# Side-chain preferences of a nanobody modelled against a LexA family protein

A tyrosine on a helix of the target, a LexA family protein from Clostridiaceae, is the most distinctive residue of the site examined here. Around it lie alanines and leucines that offer nonpolar surface, and several lysines that supply positive charge. The binder is a nanobody (VHH). Every structure and outcome described below is computed, and none rests on a binding measurement.

Target sequence: MITEKQKKVLKAIHYYINANGISPSMRNLCDLLGLKSKSTIYSHLSNLQRDGFITKIDTIPRSIKITDAGLKEIKR

Starting nanobody: QVQLVESGGGVVQPGRSLRLSCAASGFTSDEYVEGWYRQAPGKQRELVAYITSISGRINYADSVKGRFTISRDNSKNTMYLQMNSLKPEDTAVYYCARFDLTADPEWYWGQGTQVTVSS

Backbone model:
Amino acid sequence: MITEKQKKVLKAIHYYINANGISPSMRNLCDLLGLKSKSTIYSHLSNLQRDGFITKIDTIPRSIKITDAGLKEIKR
Amino acid sequence: QVQLVESGGGVVQPGRSLRLSCAASGFTSDEYVEGWYRQAPGKQRELVAYITSISGRINYADSVKGRFTISRDNSKNTMYLQMNSLKPEDTAVYYCARFDLTADPEWYWGQGTQVTVSS
Repeated sequence: MITEKQKKVLKAIHYYINANGISPSMRNLCDLLGLKSKSTIYSHLSNLQRDGFITKIDTIPRSIKITDAGLKEIKR
Repeated sequence: QVQLVESGGGVVQPGRSLRLSCAASGFTSDEYVEGWYRQAPGKQRELVAYITSISGRINYADSVKGRFTISRDNSKNTMYLQMNSLKPEDTAVYYCARFDLTADPEWYWGQGTQVTVSS
């Protein structure tokens, strides 16, 4: 089950992609979520990936993609 | 009942200015992104600018940077778009929208207001 915090992060990713047509950077997500630390957002992204809601490639900027499972959680 | 109502559209000559307003009512969530989007005939809707409720961070589409300014008056629950140095390519229906980070449904859209820039 997705947590409220995980869902909020997932929705921020979804919004950014829909609004801008590209995957967000860590700075973009910090700005959307009001977070000061990139390490905090990185931890959230790692948890979302572990649970199968996103994919990302840590060495490639802007590589975040929402999985079908992640899209279902946003639209619940 | 939640509602977003745009106003301020019109017909203006190139180089002139318009100010759009988006009055929000009935919303209870305080974690959202509000923004302006536009759609010209035969084109896909595109982001113009957004502002976040949590931190007040602002983002602009490259095509409007330096010409448009988004702002918000929280006491009036109203968002504004100041559009300066208008060009014919800015002609579109302009929509305000709110994306709620915590609620369902997540998207709310206004009815749209027409902006026409022509000589």

Residues are numbered sequentially along each chain, without an antibody numbering scheme. In the starting model, the target's tyrosine, Y15, is surrounded by binder residues V33 in CDR1, Y50 in CDR2, and F99 and W107 in CDR3, and it forms a hydrogen bond with framework residue Y37. Each mutant is made from the best design so far and compared with it.

## 1. A103Y

A103Y, in CDR3, gives a much poorer predicted binder than the starting design. The alanine hydrogen-bonds through its backbone to target K11, whereas the tyrosine mutant cannot be placed reliably on the target. Since tyrosine has the same backbone groups, the likely difficulty is fitting a larger side chain into this part of the loop.

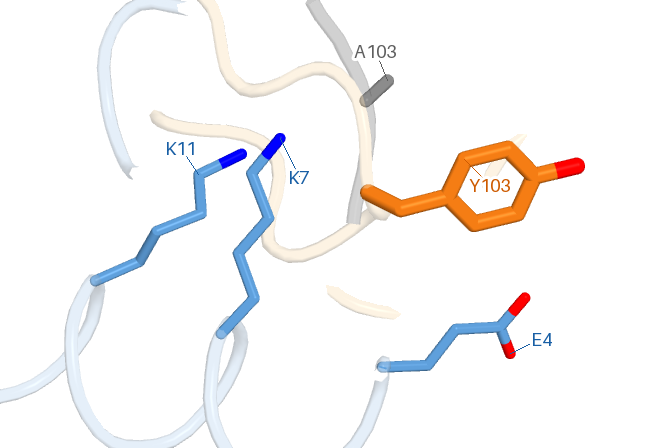
A103Y laid onto the earlier design's pose near target E4, K7 and K11, with the old side chain gray, the new one orange and target residues blue. These views use one predicted model apiece and draw its polar contacts as dashes; a bond that most other predictions lack is treated as absent in the text.

## 2. F99L

Predicted binding is greatly reduced by F99L, also in CDR3. The phenylalanine lies against K11, H14 and Y15 of the target helix, and with leucine the model finds no dependable arrangement. Leucine is hydrophobic too, so the result suggests that the reach and flat face of a ring matter here.

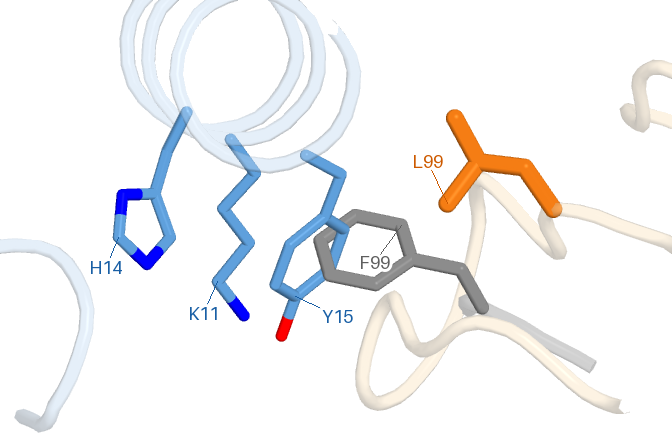
F99L beside target K11, H14 and Y15.

## 3. F99E

At the same position, F99E underperforms severely in silico. The ring that meets target K11, H14 and Y15 is gone, and the complex becomes uncertain. A carboxylate might seem a suitable partner for K11, but it probably cannot replace the aromatic surface and would be costly to remove from water. F99 stays.

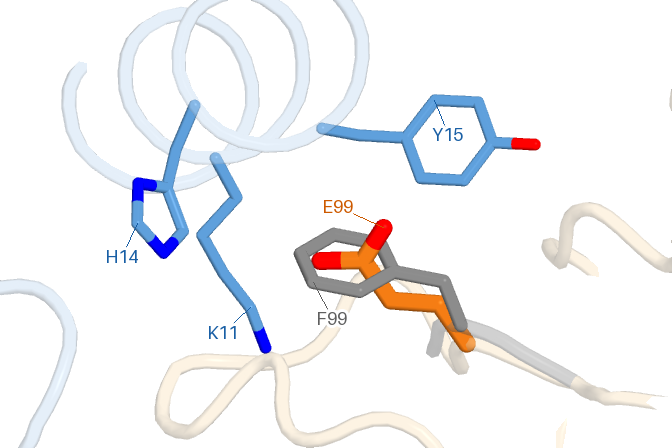
F99E superimposed on the earlier design's pose, with target K11, H14 and Y15.

## 4. W107Y

With W107Y in CDR3, predicted binding is essentially unchanged. Tryptophan rests against target Y15, while tyrosine touches both Y15 and A19. The nanobody also sits differently on the target, so the added contact cannot be read as a simple local gain. The starting design remains the best design so far.

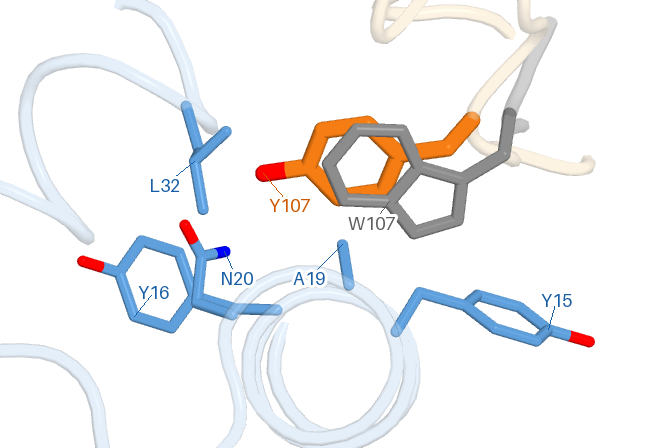
W107Y with the old binder laid onto the new pose, showing target Y15, Y16, A19, N20 and L32.

## 5. T52H

The CDR2 mutant T52H is a far poorer predicted binder. Threonine sits against target L32, and histidine leaves the nanobody without a well-defined placement. The larger, polar imidazole may not fit where a compact side chain meets the leucine, and T52 is retained.

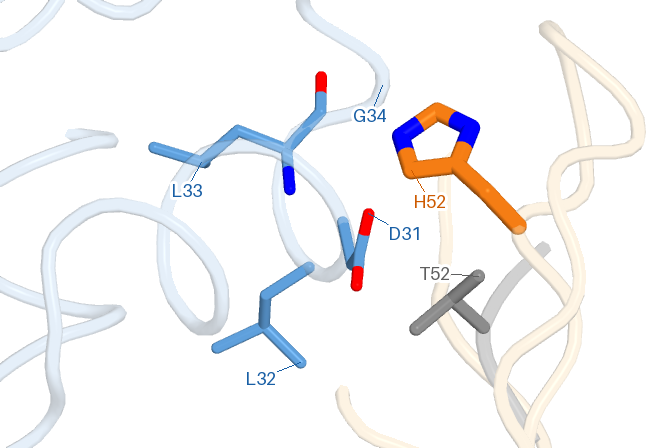
T52H near target D31, L32, L33 and G34.

## 6. D104R

D104R, a charge reversal in CDR3, improves predicted binding. Aspartate forms a salt bridge with target K7. Arginine gives this up and instead lies along target K75, near the C-terminus, hydrogen-bonding to its backbone. A positive residue may seem ill suited to a lysine-rich site, but arginine's length plausibly lets it reach a main-chain carbonyl, which accepts a hydrogen bond whatever the charge of its side chain. This mutant becomes the best design so far.

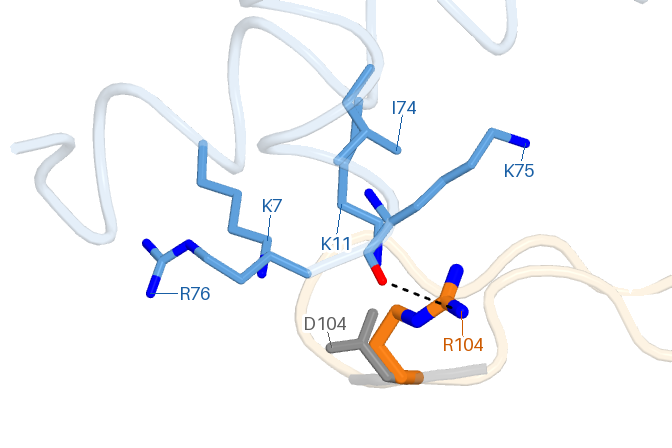
D104R with target K7, K11, I74, K75 and R76.

## 7. Y50V

On the D104R background, Y50V sharply reduces predicted binding. This CDR2 tyrosine spans target Y15 and L32, and no trustworthy complex emerges with valine. The short, branched side chain is presumably unable to cover both residues and would leave a gap in the nonpolar part of the interface.

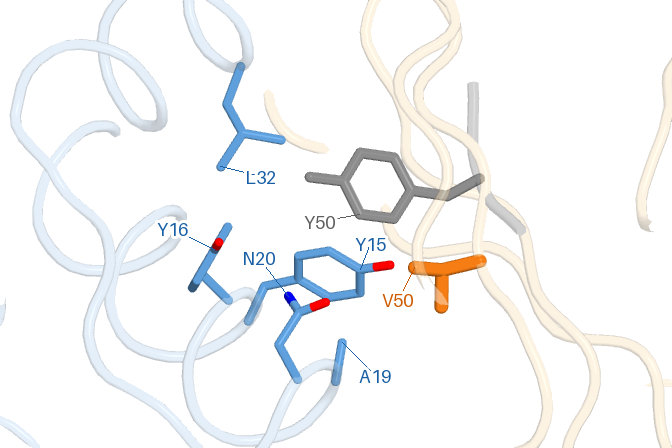
Y50V among target Y15, Y16, A19, N20 and L32.

## 8. W107F

The W107F mutant underperforms the best design so far in silico. Both the old and the new CDR3 ring contact target Y15, so the contacts alone do not explain the loss. Tryptophan and the tolerated tyrosine each have a polar group that phenylalanine lacks, which may matter, although tyrosine was assessed before D104R and adopted another pose. W107 is kept.

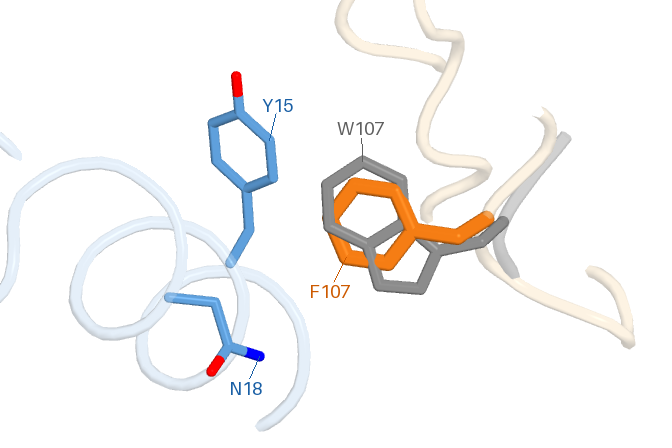
W107F next to target Y15 and N18.

## 9. L101W

A much poorer predicted binder results from L101W in CDR3. Leucine fits against target K11 and A12, but the tryptophan mutant has no reliable binding geometry. The small target alanine probably leaves a shallow recess on the helix that accommodates leucine and is too confined for a rigid indole.

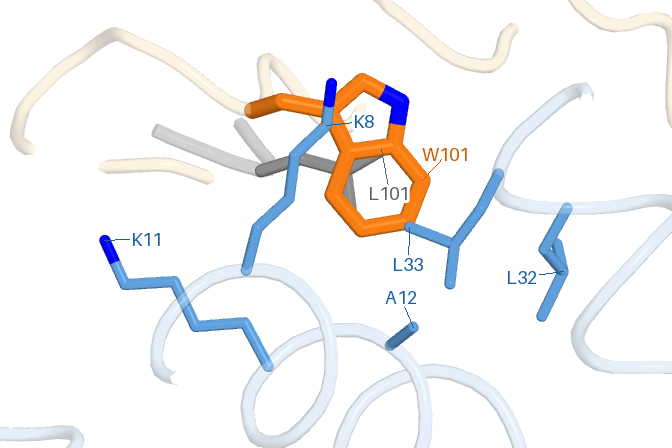
L101W with target K8, K11, A12, L32 and L33.

## 10. V33W

In CDR1, V33W causes a large reduction in predicted binding. Valine touches target Y15, and with tryptophan the position of the nanobody is left in doubt. Several other binder side chains already gather around Y15, making crowding a reasonable explanation.

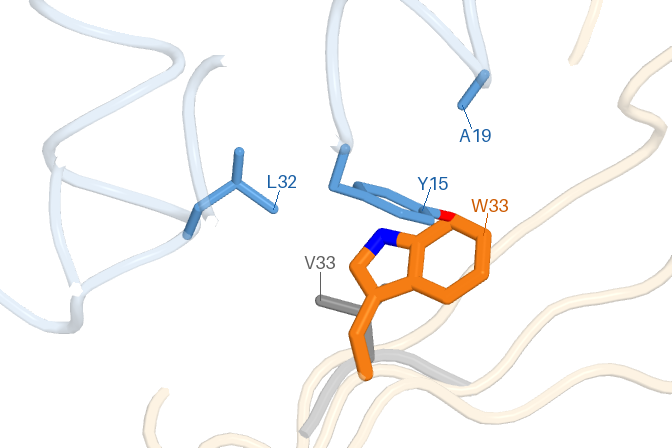
V33W placed on the earlier design's pose, beside target Y15, A19 and L32.

## 11. E31N

E31N, another CDR1 change, underperforms by a wide margin in silico. Glutamate lies against target K8 and forms a salt bridge with it, whereas asparagine only grazes that lysine. The new side chain is both neutral and shorter, so lost charge pairing and lost reach may each contribute. E31 remains in place.

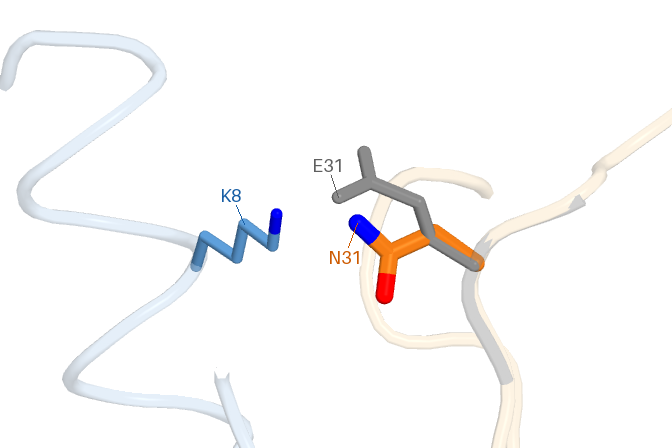
E31N opposite target K8.

## 12. E106W

Predicted binding is strongly reduced with E106W in CDR3. Glutamate makes only marginal contact with target K11, I74 and K75, while tryptophan presses against all of them. The fuller contact therefore does not account for the outcome. One possibility is that a negative charge near these lysines is worth more than added nonpolar surface. The design keeps E106.

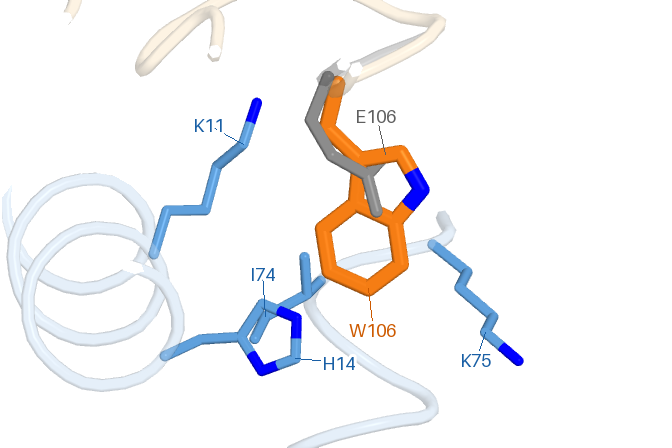
E106W amid target K11, H14, I74 and K75.

## 13. V33T

The V33T mutant is a much poorer predicted binder. In place of the CDR1 valine's contact with target Y15, the model offers no convincing interface. Threonine has nearly the shape of valine but exchanges a methyl for a hydroxyl, which may be buried without a partner. Together with V33W, this suggests a need for a side chain that is both small and nonpolar.

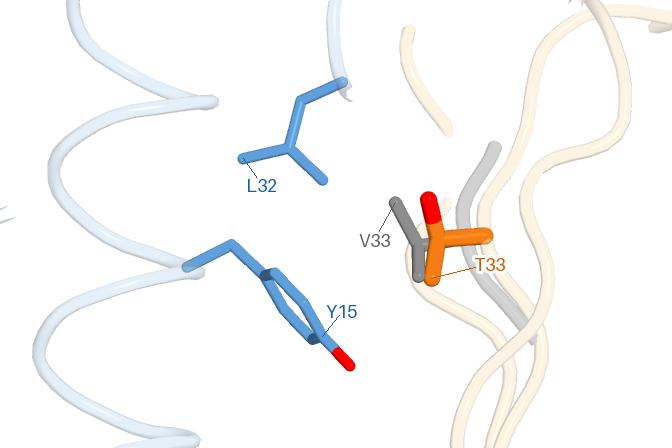
V33T overlaid on the earlier design's pose, with target Y15 and L32.

## 14. S55K

S55K, in CDR2, outperforms the best design so far in silico. Serine hydrogen-bonds to the backbone of target D31. Lysine instead reaches the target's loop residue G34, resting against it and bonding to its backbone, which is accessible because glycine has no side chain. The new positive charge lies close to target K36, but any repulsion is apparently outweighed. The design carried forward is S55K+D104R.

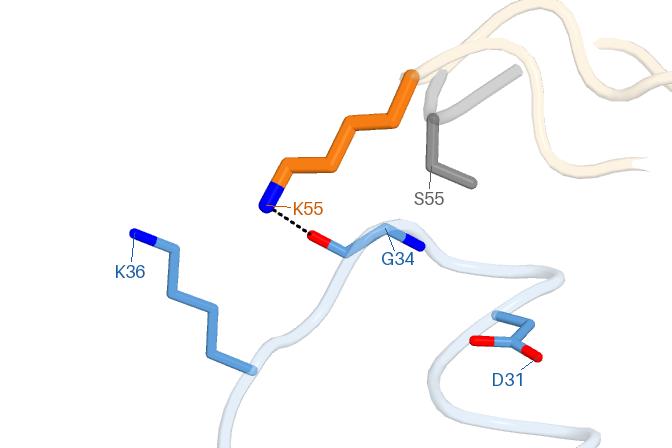
S55K near target D31, G34 and K36.

## 15. A103E

Introducing A103E into CDR3 greatly reduces predicted binding. The backbone hydrogen bond to target K11 disappears, and glutamate scarcely meets the lysine despite its opposite charge. Binder W107 also loses a contact that it makes with target N18 in the best design so far. As with A103Y, a larger side chain seems to disturb the seating of the loop, and alanine is retained.

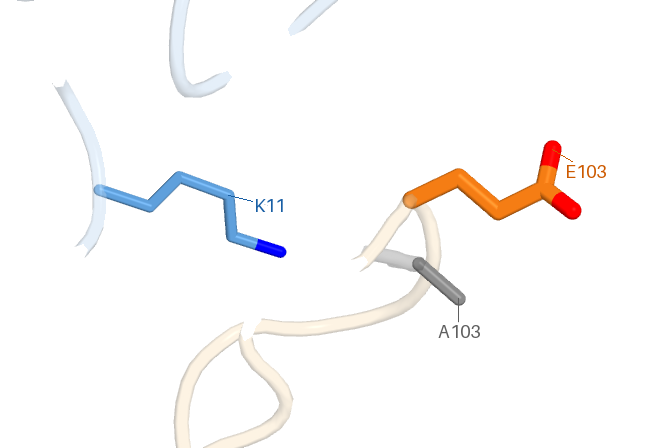
A103E beside target K11.

## 16. R104E

R104E, which returns a negative charge to this CDR3 position, yields a poorer predicted binder. In the best design so far, arginine contacts target K75 and R76 and hydrogen-bonds to the K75 backbone. Glutamate exchanges these for a salt bridge with target K7, as aspartate had, and binder W107 again loses target N18. Both acids thus rank below arginine, suggesting that the target's C-terminal end is the more useful partner. R104 stays.

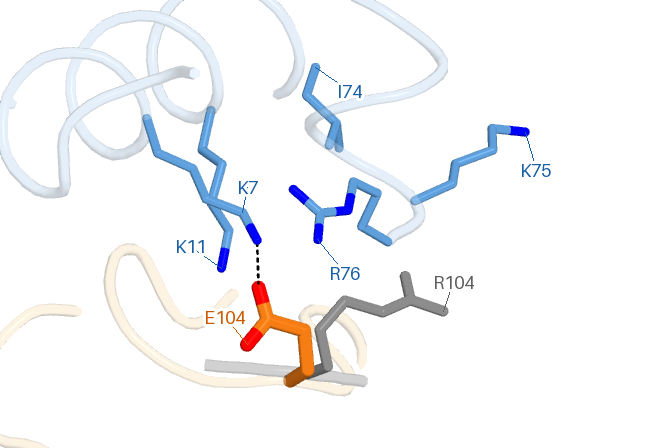
R104E with target K7, K11, I74, K75 and R76.

## 17. F99Y

The CDR3 mutant F99Y is a better predicted binder. Tyrosine preserves the ring's contacts with target K11, H14 and Y15 and adds hydrogen bonds to H14 and the backbone of K11. Elsewhere, binder E106 gains a salt bridge with target K75, which may share in the benefit. Unlike leucine or glutamate, tyrosine keeps the aromatic surface, and its hydroxyl appears well placed to find polar partners. F99Y joins the changes carried forward.

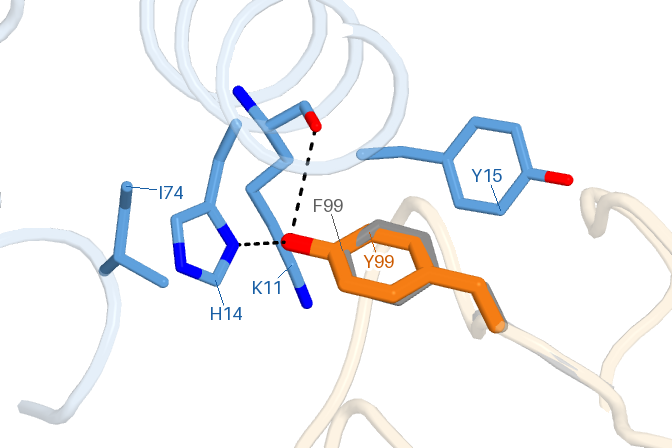
F99Y against target K11, H14, Y15 and I74.

## 18. E31R

Reversing the CDR1 charge with E31R reduces predicted binding severely. Glutamate pairs with target K8, whereas the arginine mutant cannot be positioned with any assurance. Repulsion from the lysine is plausible, but neutral asparagine also fares badly, so losing the salt bridge is the simpler common explanation. The change is not kept.

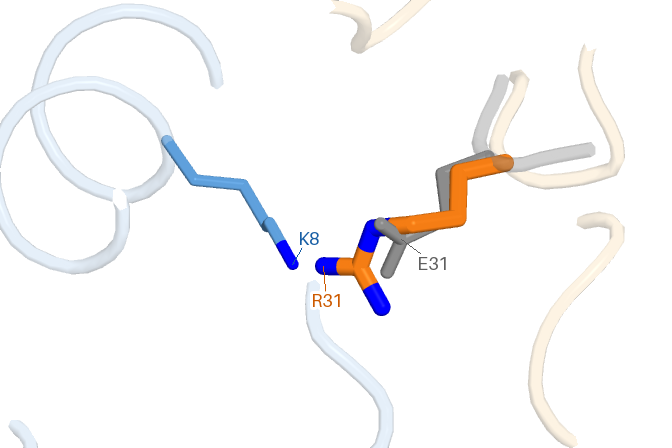
E31R laid onto the earlier design's pose, opposite target K8.

## The resulting design and the preferences of the site

The best design overall is S55K+F99Y+D104R. It is a far better predicted binder than the starting nanobody, and its interface is modelled with confidence.

Final nanobody: QVQLVESGGGVVQPGRSLRLSCAASGFTSDEYVEGWYRQAPGKQRELVAYITSIKGRINYADSVKGRFTISRDNSKNTMYLQMNSLKPEDTAVYYCARYDLTARPEWYWGQGTQVTVSS

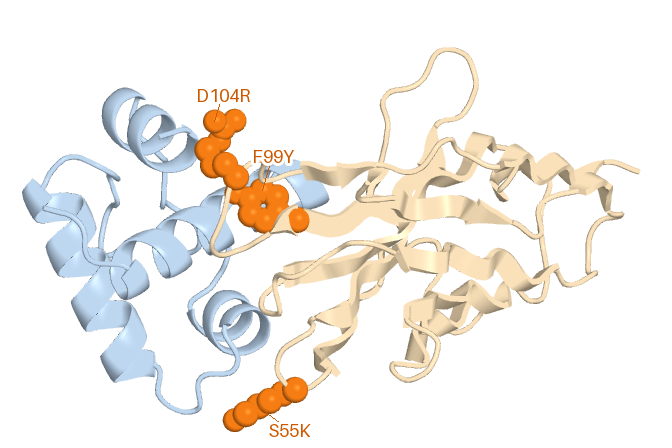
The whole final complex, with the target pale blue, the binder pale orange and the side chains of S55K+F99Y+D104R as orange spheres.

The predictions favor a closely fitted core around target Y15 and L32. On the binder, this means a small nonpolar residue at 33, a broad ring at 50 and a compact side chain at 52, with leucine at 101 against target K11 and A12. Binder position 99 does best with tyrosine, which combines an aromatic face with hydrogen bonding. At 107, tryptophan is preferred to phenylalanine, while tyrosine is comparable in a different pose. Framework residues Y37 and L47, along with binder R57 and D100, also contact the target, but their preferences are untested.

Around this core, the favored charge depends on the local partner. Glutamates at binder positions 31 and 106 pair with target K8 and K75, respectively. Long basic side chains at 55 and 104 reach the backbone of target G34 and K75, so a lysine-rich site does not call for acids everywhere.

The changes to avoid, according to the models, are added bulk at binder positions 33, 52, 101 and 103, a polar group at 33, loss of the ring at 50 or 99, and removal of the acid at 31 or 106. The favored design leaves the shape of the core intact and adds side chains able to hydrogen-bond to the target's backbone.